# Mutating a minibinder against an AMP-binding protein

The surface that the binder covered on this target, an AMP-binding protein from Ligilactobacillus acidipiscis, included a largely hydrophobic helix, a neighbouring strand and a second helix bearing arginines. The 90-residue minibinder laid two helices against it and ran its tail along the strand. All structures and binding outcomes described here were computed predictions, not measurements.

Target sequence: MQIYSDNIAHYLIQQKLPIGSPVIVYGGQTFSMLACFLGVVKAGHPYIPVDDQSSPQRLVDISQRSGAEFCLALANLPVDLEDINLVKDEKIKKIFATAHQNADKRIFTQETDIFYPNYFIH

Starting binder sequence: MSEFFLEFLKEGFEELKEETLSKYDDDPEKREAVERDFDFLMNFTLNYLKENEDDEDLEEIVEEFLDEFREYFEAIEKNNVPFFIFDEDL

The predicted pose of the binder on its target:
């Protein structure tokens, strides 16, 4: 668990997302989904879980209303999302398998200490 | 049998939940948001384990989940923000 979530967090930090921007995590009730949830938060971003049994319209609505720029898709999306960086399951599995050579754990926790996402408070 | 392990795990989560939420007694809105995040992750984990109840290492998996959740909620406290977006809040 911790290795997988740490690898996701490390990947997302490298993408230099806007501070506090949400990340959609799409899929079923799997271990990989849980690892992605934890990894997104470790990277300093809120996660938006979307179950793969959700309607295509619900996924589109969530994407548009959240302003999310990244989607971790552990299952095939039922519809194309506009203006989003899609990380497909094949790449997510490669991210899970990635070895890190420097200070492994908690590096990304230090980078997330700086800012709040305002919309959580409102 | 697996229902016994799920009930044992649920009790462990409830203890961790009380510990986690006690840190937010002074901020009811944040406490509620953290509670919603905790409950989502707890229920997600319990549903996953229920579907995989034949795993021989269930007790080790339970301890790993509790340890990971403790670290996660400690990180959320350090950042002073809940990191879960509810659909109705969008």
């Amino acid at each position: 668990m911790q290795i997988y979530s740490d690898n996701i967090a490390h990947y997302l930090i490298q993408q230099k997302l806007p501070i506090g921007s949400p990340v959609i995590v799409y899929g079923g009730q799997t271990f990989s989904m849980l690892a992605c949830f934890l990894g997104v938060v470790k990277a300093g971003h809120p996660y938006i879980p979307v179950d793969d049994q959700s309607s295509p319209q619900r996924l589109v609505d969530i994407s548009q209303r959240s302003g999310a720029e990244f989607c971790l898709a552990l299952a095939n999306l039922p519809v194309d999302l506009e203006d989003i960086n899609l990380v497909k399951d094949e790449k997510i599995k490669k991210i899970f398998a990635t070895a890190h050579q420097n200070a492994d754990k908690r590096i990304f926790t230090q980078e997330t200490d700086i800012f709040y996402p305002n919309y959580f408070i409102h | 049998m697996s229902e016994f392990f799920l009930e044992f795990l649920k009790e462990g989560f409830e203890e961790l939940k009380e510990e986690t939420l006690s840190k937010y007694d002074d901020d009811p809105e944040k406490r509620e948001a953290v509670e919603r995040d905790f409950d989502f992750l707890m229920n997600f984990t319990l549903n996953y384990l229920k579907e995989n109840e034949d795993d021989e290492d269930l007790e080790e998996i339970v301890e790993e989940f509790l340890d990971e959740f403790r670290e996660y909620f400690e990180a959320i406290e350090k950042n002073n923000v809940p990191f879960f977006i509810f659909d109705e809040d969008l």

Each design added mutations to the best design so far and was compared with it.

## Along the target's hydrophobic helix

The first design put methionine in place of Phe40 and phenylalanine in place of Glu68, and predicted affinity was about the same. The ring at position 40 had rested on the target's Phe37, Tyr47 and Pro49, whereas methionine reached only Tyr47. Phe68 gave up a hydrogen bond to target Ser5 and a salt bridge to Lys42, but added contact with Leu34 in a shifted pose. New nonpolar packing may have offset the losses. The starting design was retained.

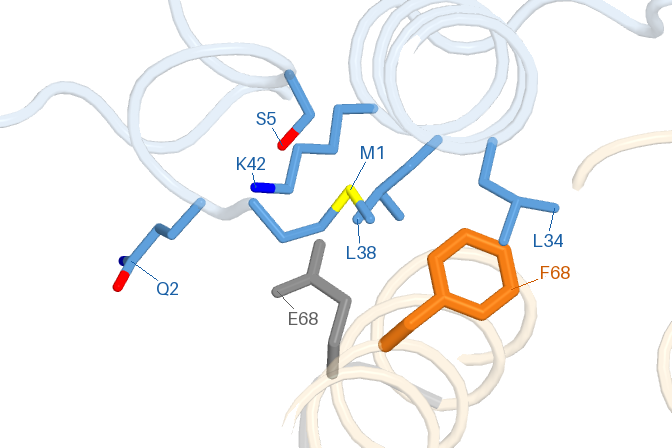
Phenylalanine in place of Glu68 near target Ser5, Leu34, Leu38 and Lys42, with the old side chain gray, the new one orange and target residues blue. Each close-up shows one of several predicted models, with close polar atoms joined by dashes; the text counts only contacts that most of the models share.

Leucine in place of Val81 was predicted to stabilize the complex. Valine had made no lasting contact from the binder's loop, but leucine, longer by one carbon, reached the target's Val41. Next door, binder Pro82 settled against target Gly44. The extra reach probably helped fasten the loop to the end of the hydrophobic helix, and this became the best design so far.

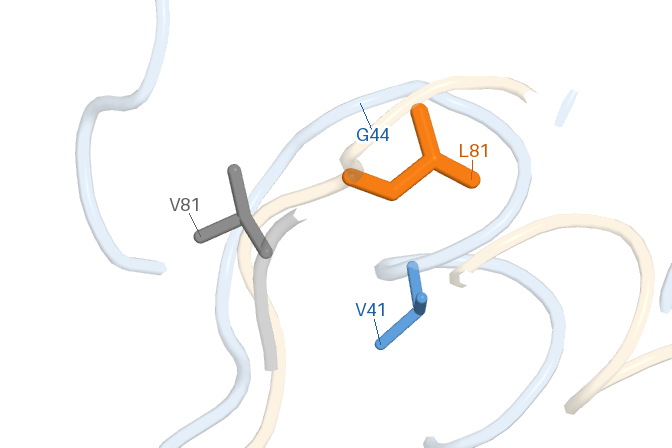
Leucine in place of Val81 beside target Val41 and Gly44, with the old binder laid onto the new pose.

With glutamine in place of Asn47 in the binder's second helix, predicted affinity hardly moved. Asparagine had only grazed the target's Gln29, and the longer amide lay against it. Contact between such flexible polar groups may have been worth little, and the mutation was not kept.

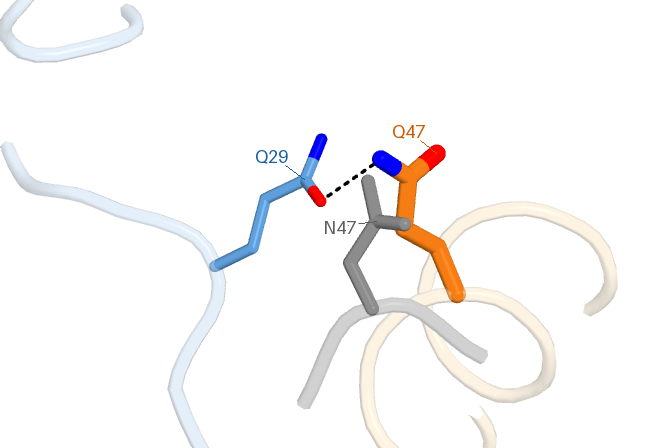
Glutamine in place of binder Asn47, next to target Gln29.

Methionine in place of Glu68 brought a predicted loss. It still touched the target's Met1 and Leu38, but could not reproduce glutamate's salt bridge to Lys42 or its hydrogen bonds to Ser5 and the Gln2 backbone. Unlike the earlier phenylalanine, it gained no packing on Leu34 that might have compensated. Glutamate stayed.

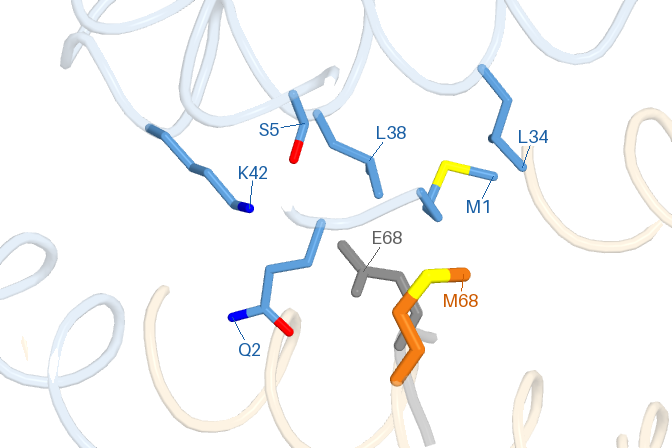
Methionine in place of Glu68, among target Met1, Gln2, Ser5, Leu38 and Lys42.

Predicted affinity increased with phenylalanine in place of Tyr48 and histidine in place of Tyr72. Each new ring kept its predecessor's partners on the target: Thr30 and Phe31 for position 48, Leu38 and Val41 for position 72. Neither tyrosine hydroxyl had shown a hydrogen bond to the target, so both may have been dispensable, but the contacts did not explain the gain or reveal which mutation supplied it. Both were carried forward.

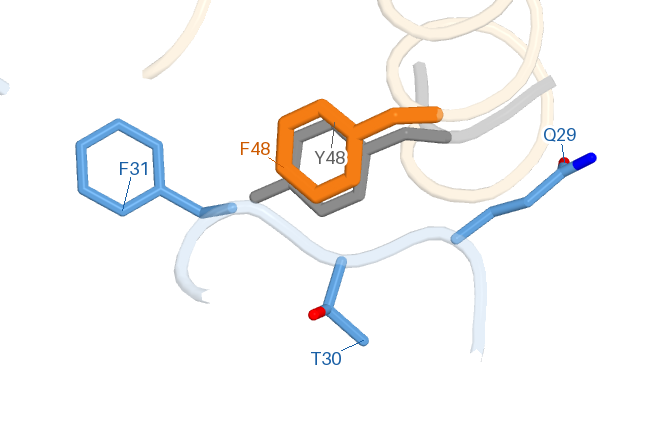
Phenylalanine in place of Tyr48, beside target Gln29, Thr30 and Phe31.

## The rim and the binder's loop

Aspartate in place of Glu51, together with alanine in place of Asn80, was predicted to destabilize the complex. The shorter acid lost a faint contact with target Gln29, while position 80 had no steady partner before or after. However, binder Pro82 came away from the target's Gly44 and His45, and binder Glu68 lost its bond to the Gln2 backbone. The harm may therefore have been indirect, and the pair was dropped.

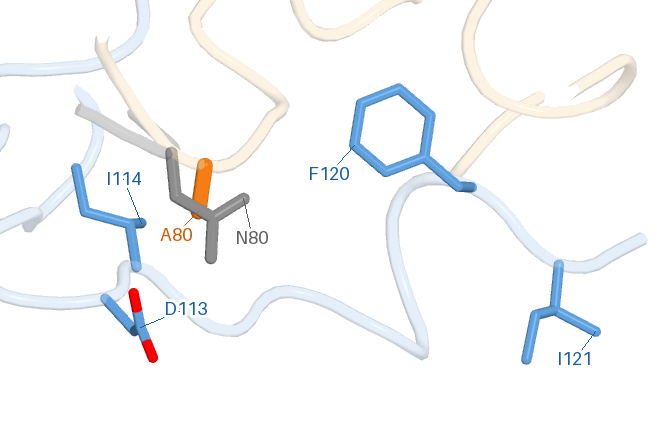
Alanine in place of Asn80, with target Asp113, Ile114, Phe120 and Ile121.

A predicted loss also followed from valine in place of Asn79, at the end of the binder's third helix. Asparagine had leaned on target Pro117, whereas valine only brushed Val41 and Gly44. The pose shifted, and binder Leu81 slid from Val41 onto Gly44 and His45, which Pro82 vacated. A side chain branched so close to the backbone may have disturbed the turn into the loop. Asn79 was retained.

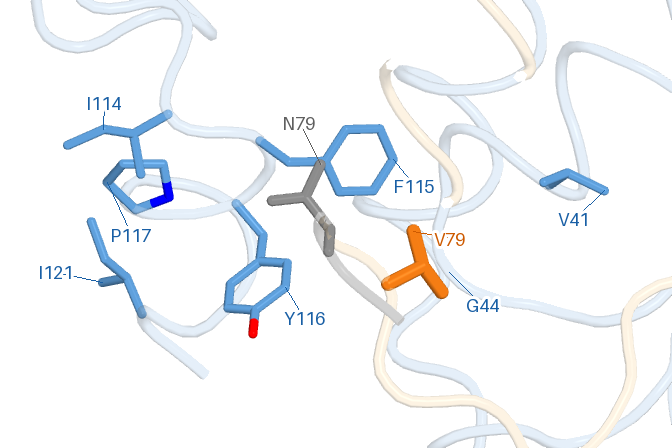
Valine in place of Asn79, near target Val41, Gly44 and Pro117.

## Around the target's Phe31, Leu34 and Phe37

Methionine in place of Thr45, in the binder's second helix, produced a predicted gain. Threonine had scarcely reached target Leu34, but methionine lay across both Leu34 and Phe31. Binder Leu41 and Ile61 also picked up contacts with target Leu38 and Phe31, respectively. A long, flexible, nonpolar chain apparently filled space that the short polar one had left open. This design became the best so far.

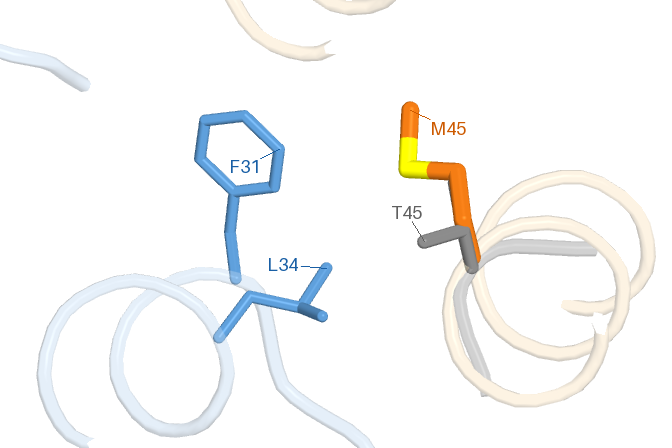
Methionine in place of Thr45, against target Phe31 and Leu34.

With tyrosine in place of Phe44 and leucine in place of Pro82, predicted affinity decreased sharply. Tyrosine kept the ring's contacts with the target's Gln29, Met33, Leu34 and Phe37. Leucine, in contrast, abandoned proline's seat on Gly44, His45 and Pro46 and merely skimmed Tyr116. Losing a rigid, well-seated loop residue was a plausible cause, although the added hydroxyl at position 44 could also have been costly. Neither mutation was kept.

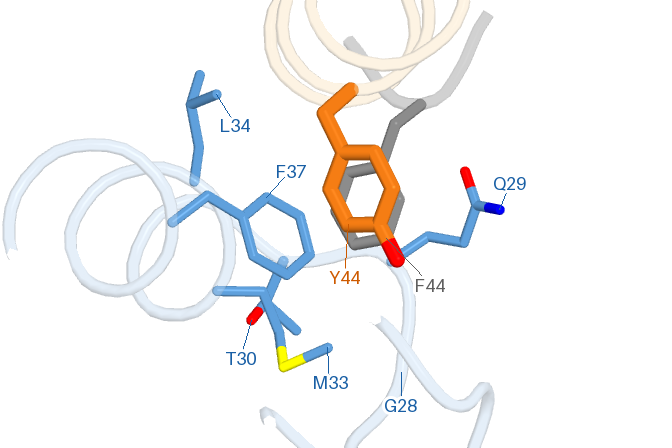
Tyrosine in place of Phe44, surrounded by target Gln29, Met33, Leu34 and Phe37.

The next design carried histidine in place of Phe44 and methionine in place of Phe84, and was predicted to stabilize the complex. Histidine preserved the same ring packing and added a hydrogen bond to the backbone of target Thr30, which phenylalanine could not form and tyrosine had not shown. Nearby, binder Asn47 formed a hydrogen bond with target Gln29. In the tail, Met84 took over the packing on target Tyr47 and Pro49. The new polar contacts may have helped, but the mutations were never separated, and both went into the best design so far.

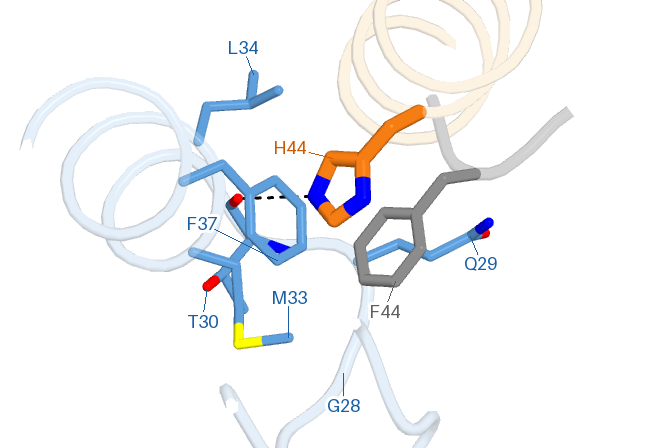
Histidine in place of Phe44, with target Gln29, Thr30, Met33, Leu34 and Phe37.

## The target's Tyr47 and the binder's helices

Glutamine in place of Asp37 and leucine in place of Phe65 gave a large predicted loss. Glutamine still made a hydrogen bond to target Tyr47, though without aspartate's charge. Leu65 touched the target's Met1 and Phe31 instead of Leu34, and the binder's Phe40, Met45 and Ile61 each lost a contact. Either mutation could have loosened this packing, and both were discarded.

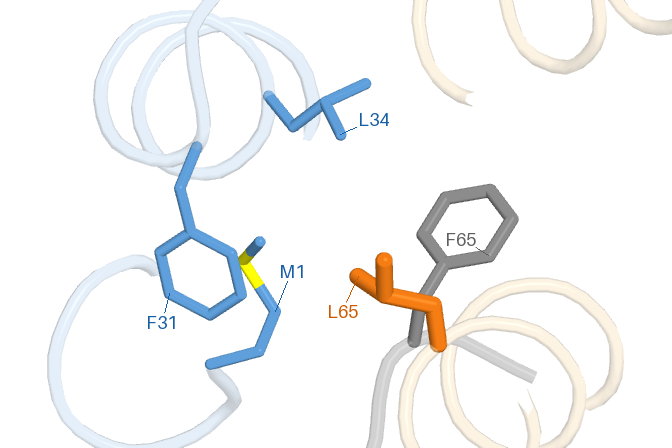
Leucine in place of Phe65 near target Met1, Phe31 and Leu34, with the old binder laid onto the new pose.

Glutamine in place of Asp37 was then paired with glutamine in place of Glu51, and predicted affinity again decreased steeply. Gln51 made only glancing contact with target Gln29. This time Gln37 failed to form the hydrogen bond to target Tyr47, and the backbone pairing of binder Phe83 with that tyrosine also disappeared. The mutation shared by these two designs suggested that a short, charged side chain suited position 37, though it was never tested alone. The pair was not adopted.

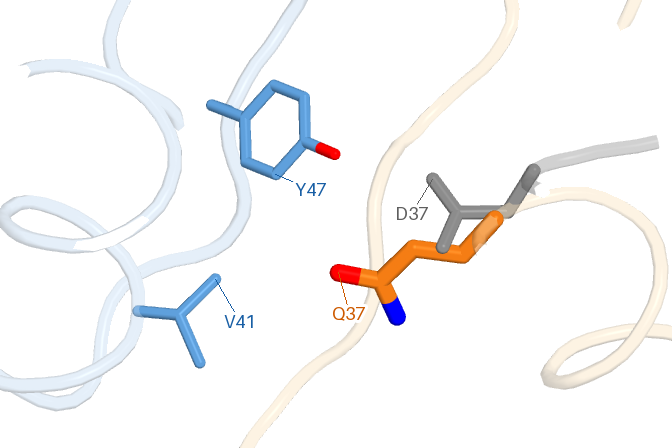
Glutamine in place of Asp37, beside target Val41 and Tyr47.

## The periphery

Tyrosine in place of Leu9 and lysine in place of Glu59 were together predicted to destabilize the complex. The original residues had made only marginal contact with the target's Phe120 and Tyr116, respectively, and their replacements made no steady contact. Such small differences did not account for the result, which might have arisen within the binder's own fold. Both mutations were set aside.

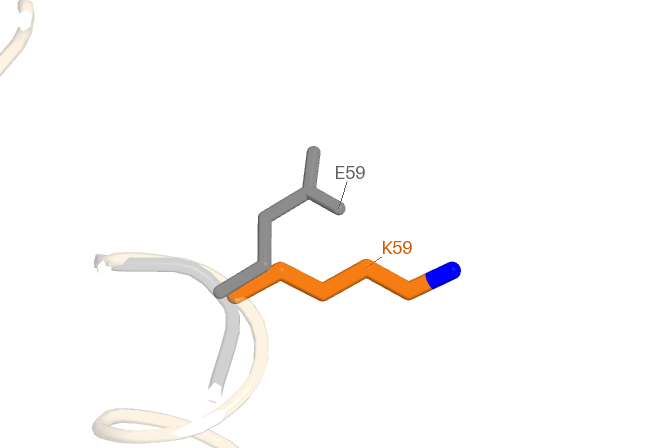
Lysine in place of Glu59, with the old binder laid onto the new pose and no target residue close enough to draw.

There was no clear predicted gain or loss from glutamate in place of Lys78 and glycine in place of Asn80. Neither position held the target steadily before or after, which probably explained why a charge reversal and a deleted side chain were tolerated. Binder Ile76 lost contact with target Val41, and the best design so far stood.

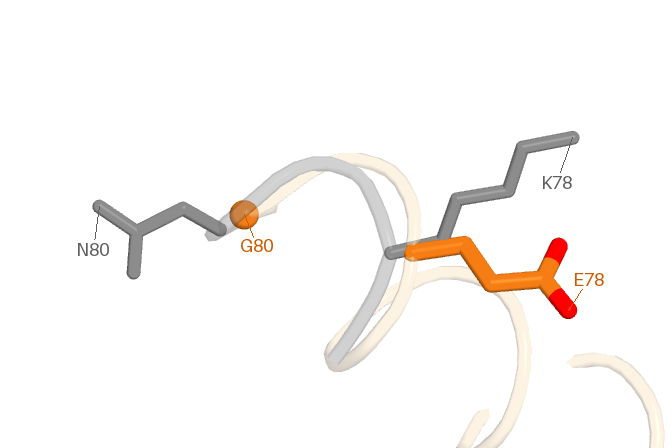
Glutamate in place of Lys78 and glycine in place of Asn80, with no target residue close enough to draw.

## The target's Phe37, Leu38 and Lys42

Valine in place of Leu41 was predicted to destabilize the complex severely. Leucine had pressed against the target's Phe37, but the shorter valine lost that contact and only grazed Leu34 and Tyr47 as the pose shifted. Valine also favors helices less than leucine, so both reach and helix stability may have suffered. Leu41 stayed.

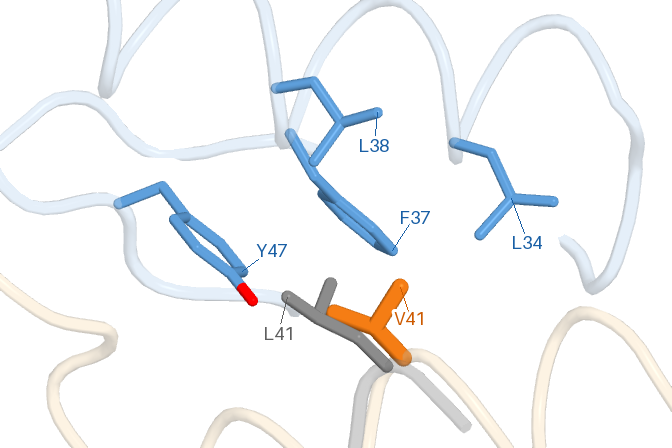
Valine in place of Leu41, near target Leu34, Phe37, Leu38 and Tyr47.

Glycine in place of Glu68 caused a large decrease in predicted affinity. The hydrogen bond to target Ser5 and the salt bridge to Lys42 vanished, and contact with Leu38 became faint. The pose moved, pulling binder His44 and Met45 off target Leu34. Methionine and phenylalanine had at least supplied packing here, whereas glycine offered almost none and probably weakened the helix too. It was not kept.

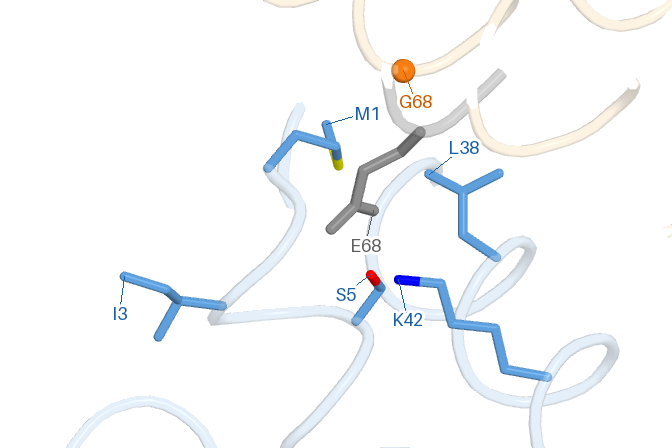
Glycine in place of Glu68, near target Met1, Ser5, Leu38 and Lys42.

## What the target wants from a binder

The best design overall combined His44, Met45, Phe48, His72, Leu81 and Met84. It showed a large predicted gain over the start, and its interface was modelled with confidence.

Final binder sequence: MSEFFLEFLKEGFEELKEETLSKYDDDPEKREAVERDFDFLMNHMLNFLKENEDDEDLEEIVEEFLDEFREHFEAIEKNNLPFMIFDEDL

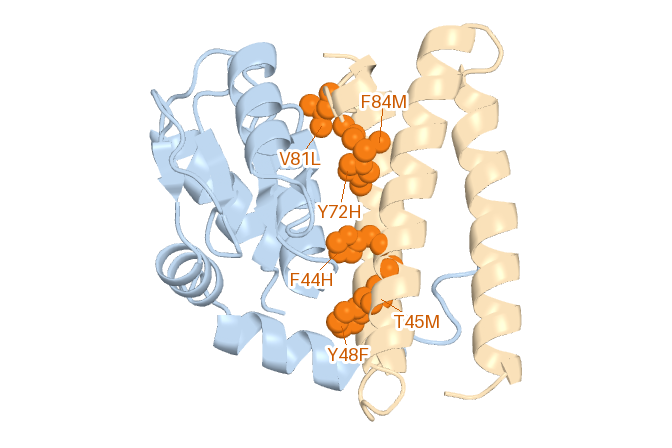
The whole final complex, with the target pale blue, the binder pale orange and the side chains that differ from the start as orange spheres.

The predictions favored nonpolar side chains long enough to reach the target's hydrophobic helix: leucine at binder position 41 for Phe37, methionine at 45 for Phe31 and Leu34, and leucine at 81 for Val41. These were the clearest lessons, since each rested on a single mutation. Rings at binder positions 40, 44, 48, 65 and 72 covered more of this face, with histidine at 44 also bonding to the target's backbone.

Around that core, the predictions favored Glu68 facing target Ser5 and Lys42 and, less certainly, Asp37 facing target Tyr47. The binder's loop and tail did well with Asn79, Pro82 and a nonpolar residue at 84. Binder Phe83 and Ile85 paired with the backbone of target Tyr47, and binder Asp87 met target Arg58, though these were never varied.

The changes to avoid, by prediction, were shortening Leu41, putting methionine or glycine at 68, and putting valine at 79. Glutamine at 37, leucine at 65 or 82, and tyrosine at 44 also warranted caution, although each appeared only alongside another mutation.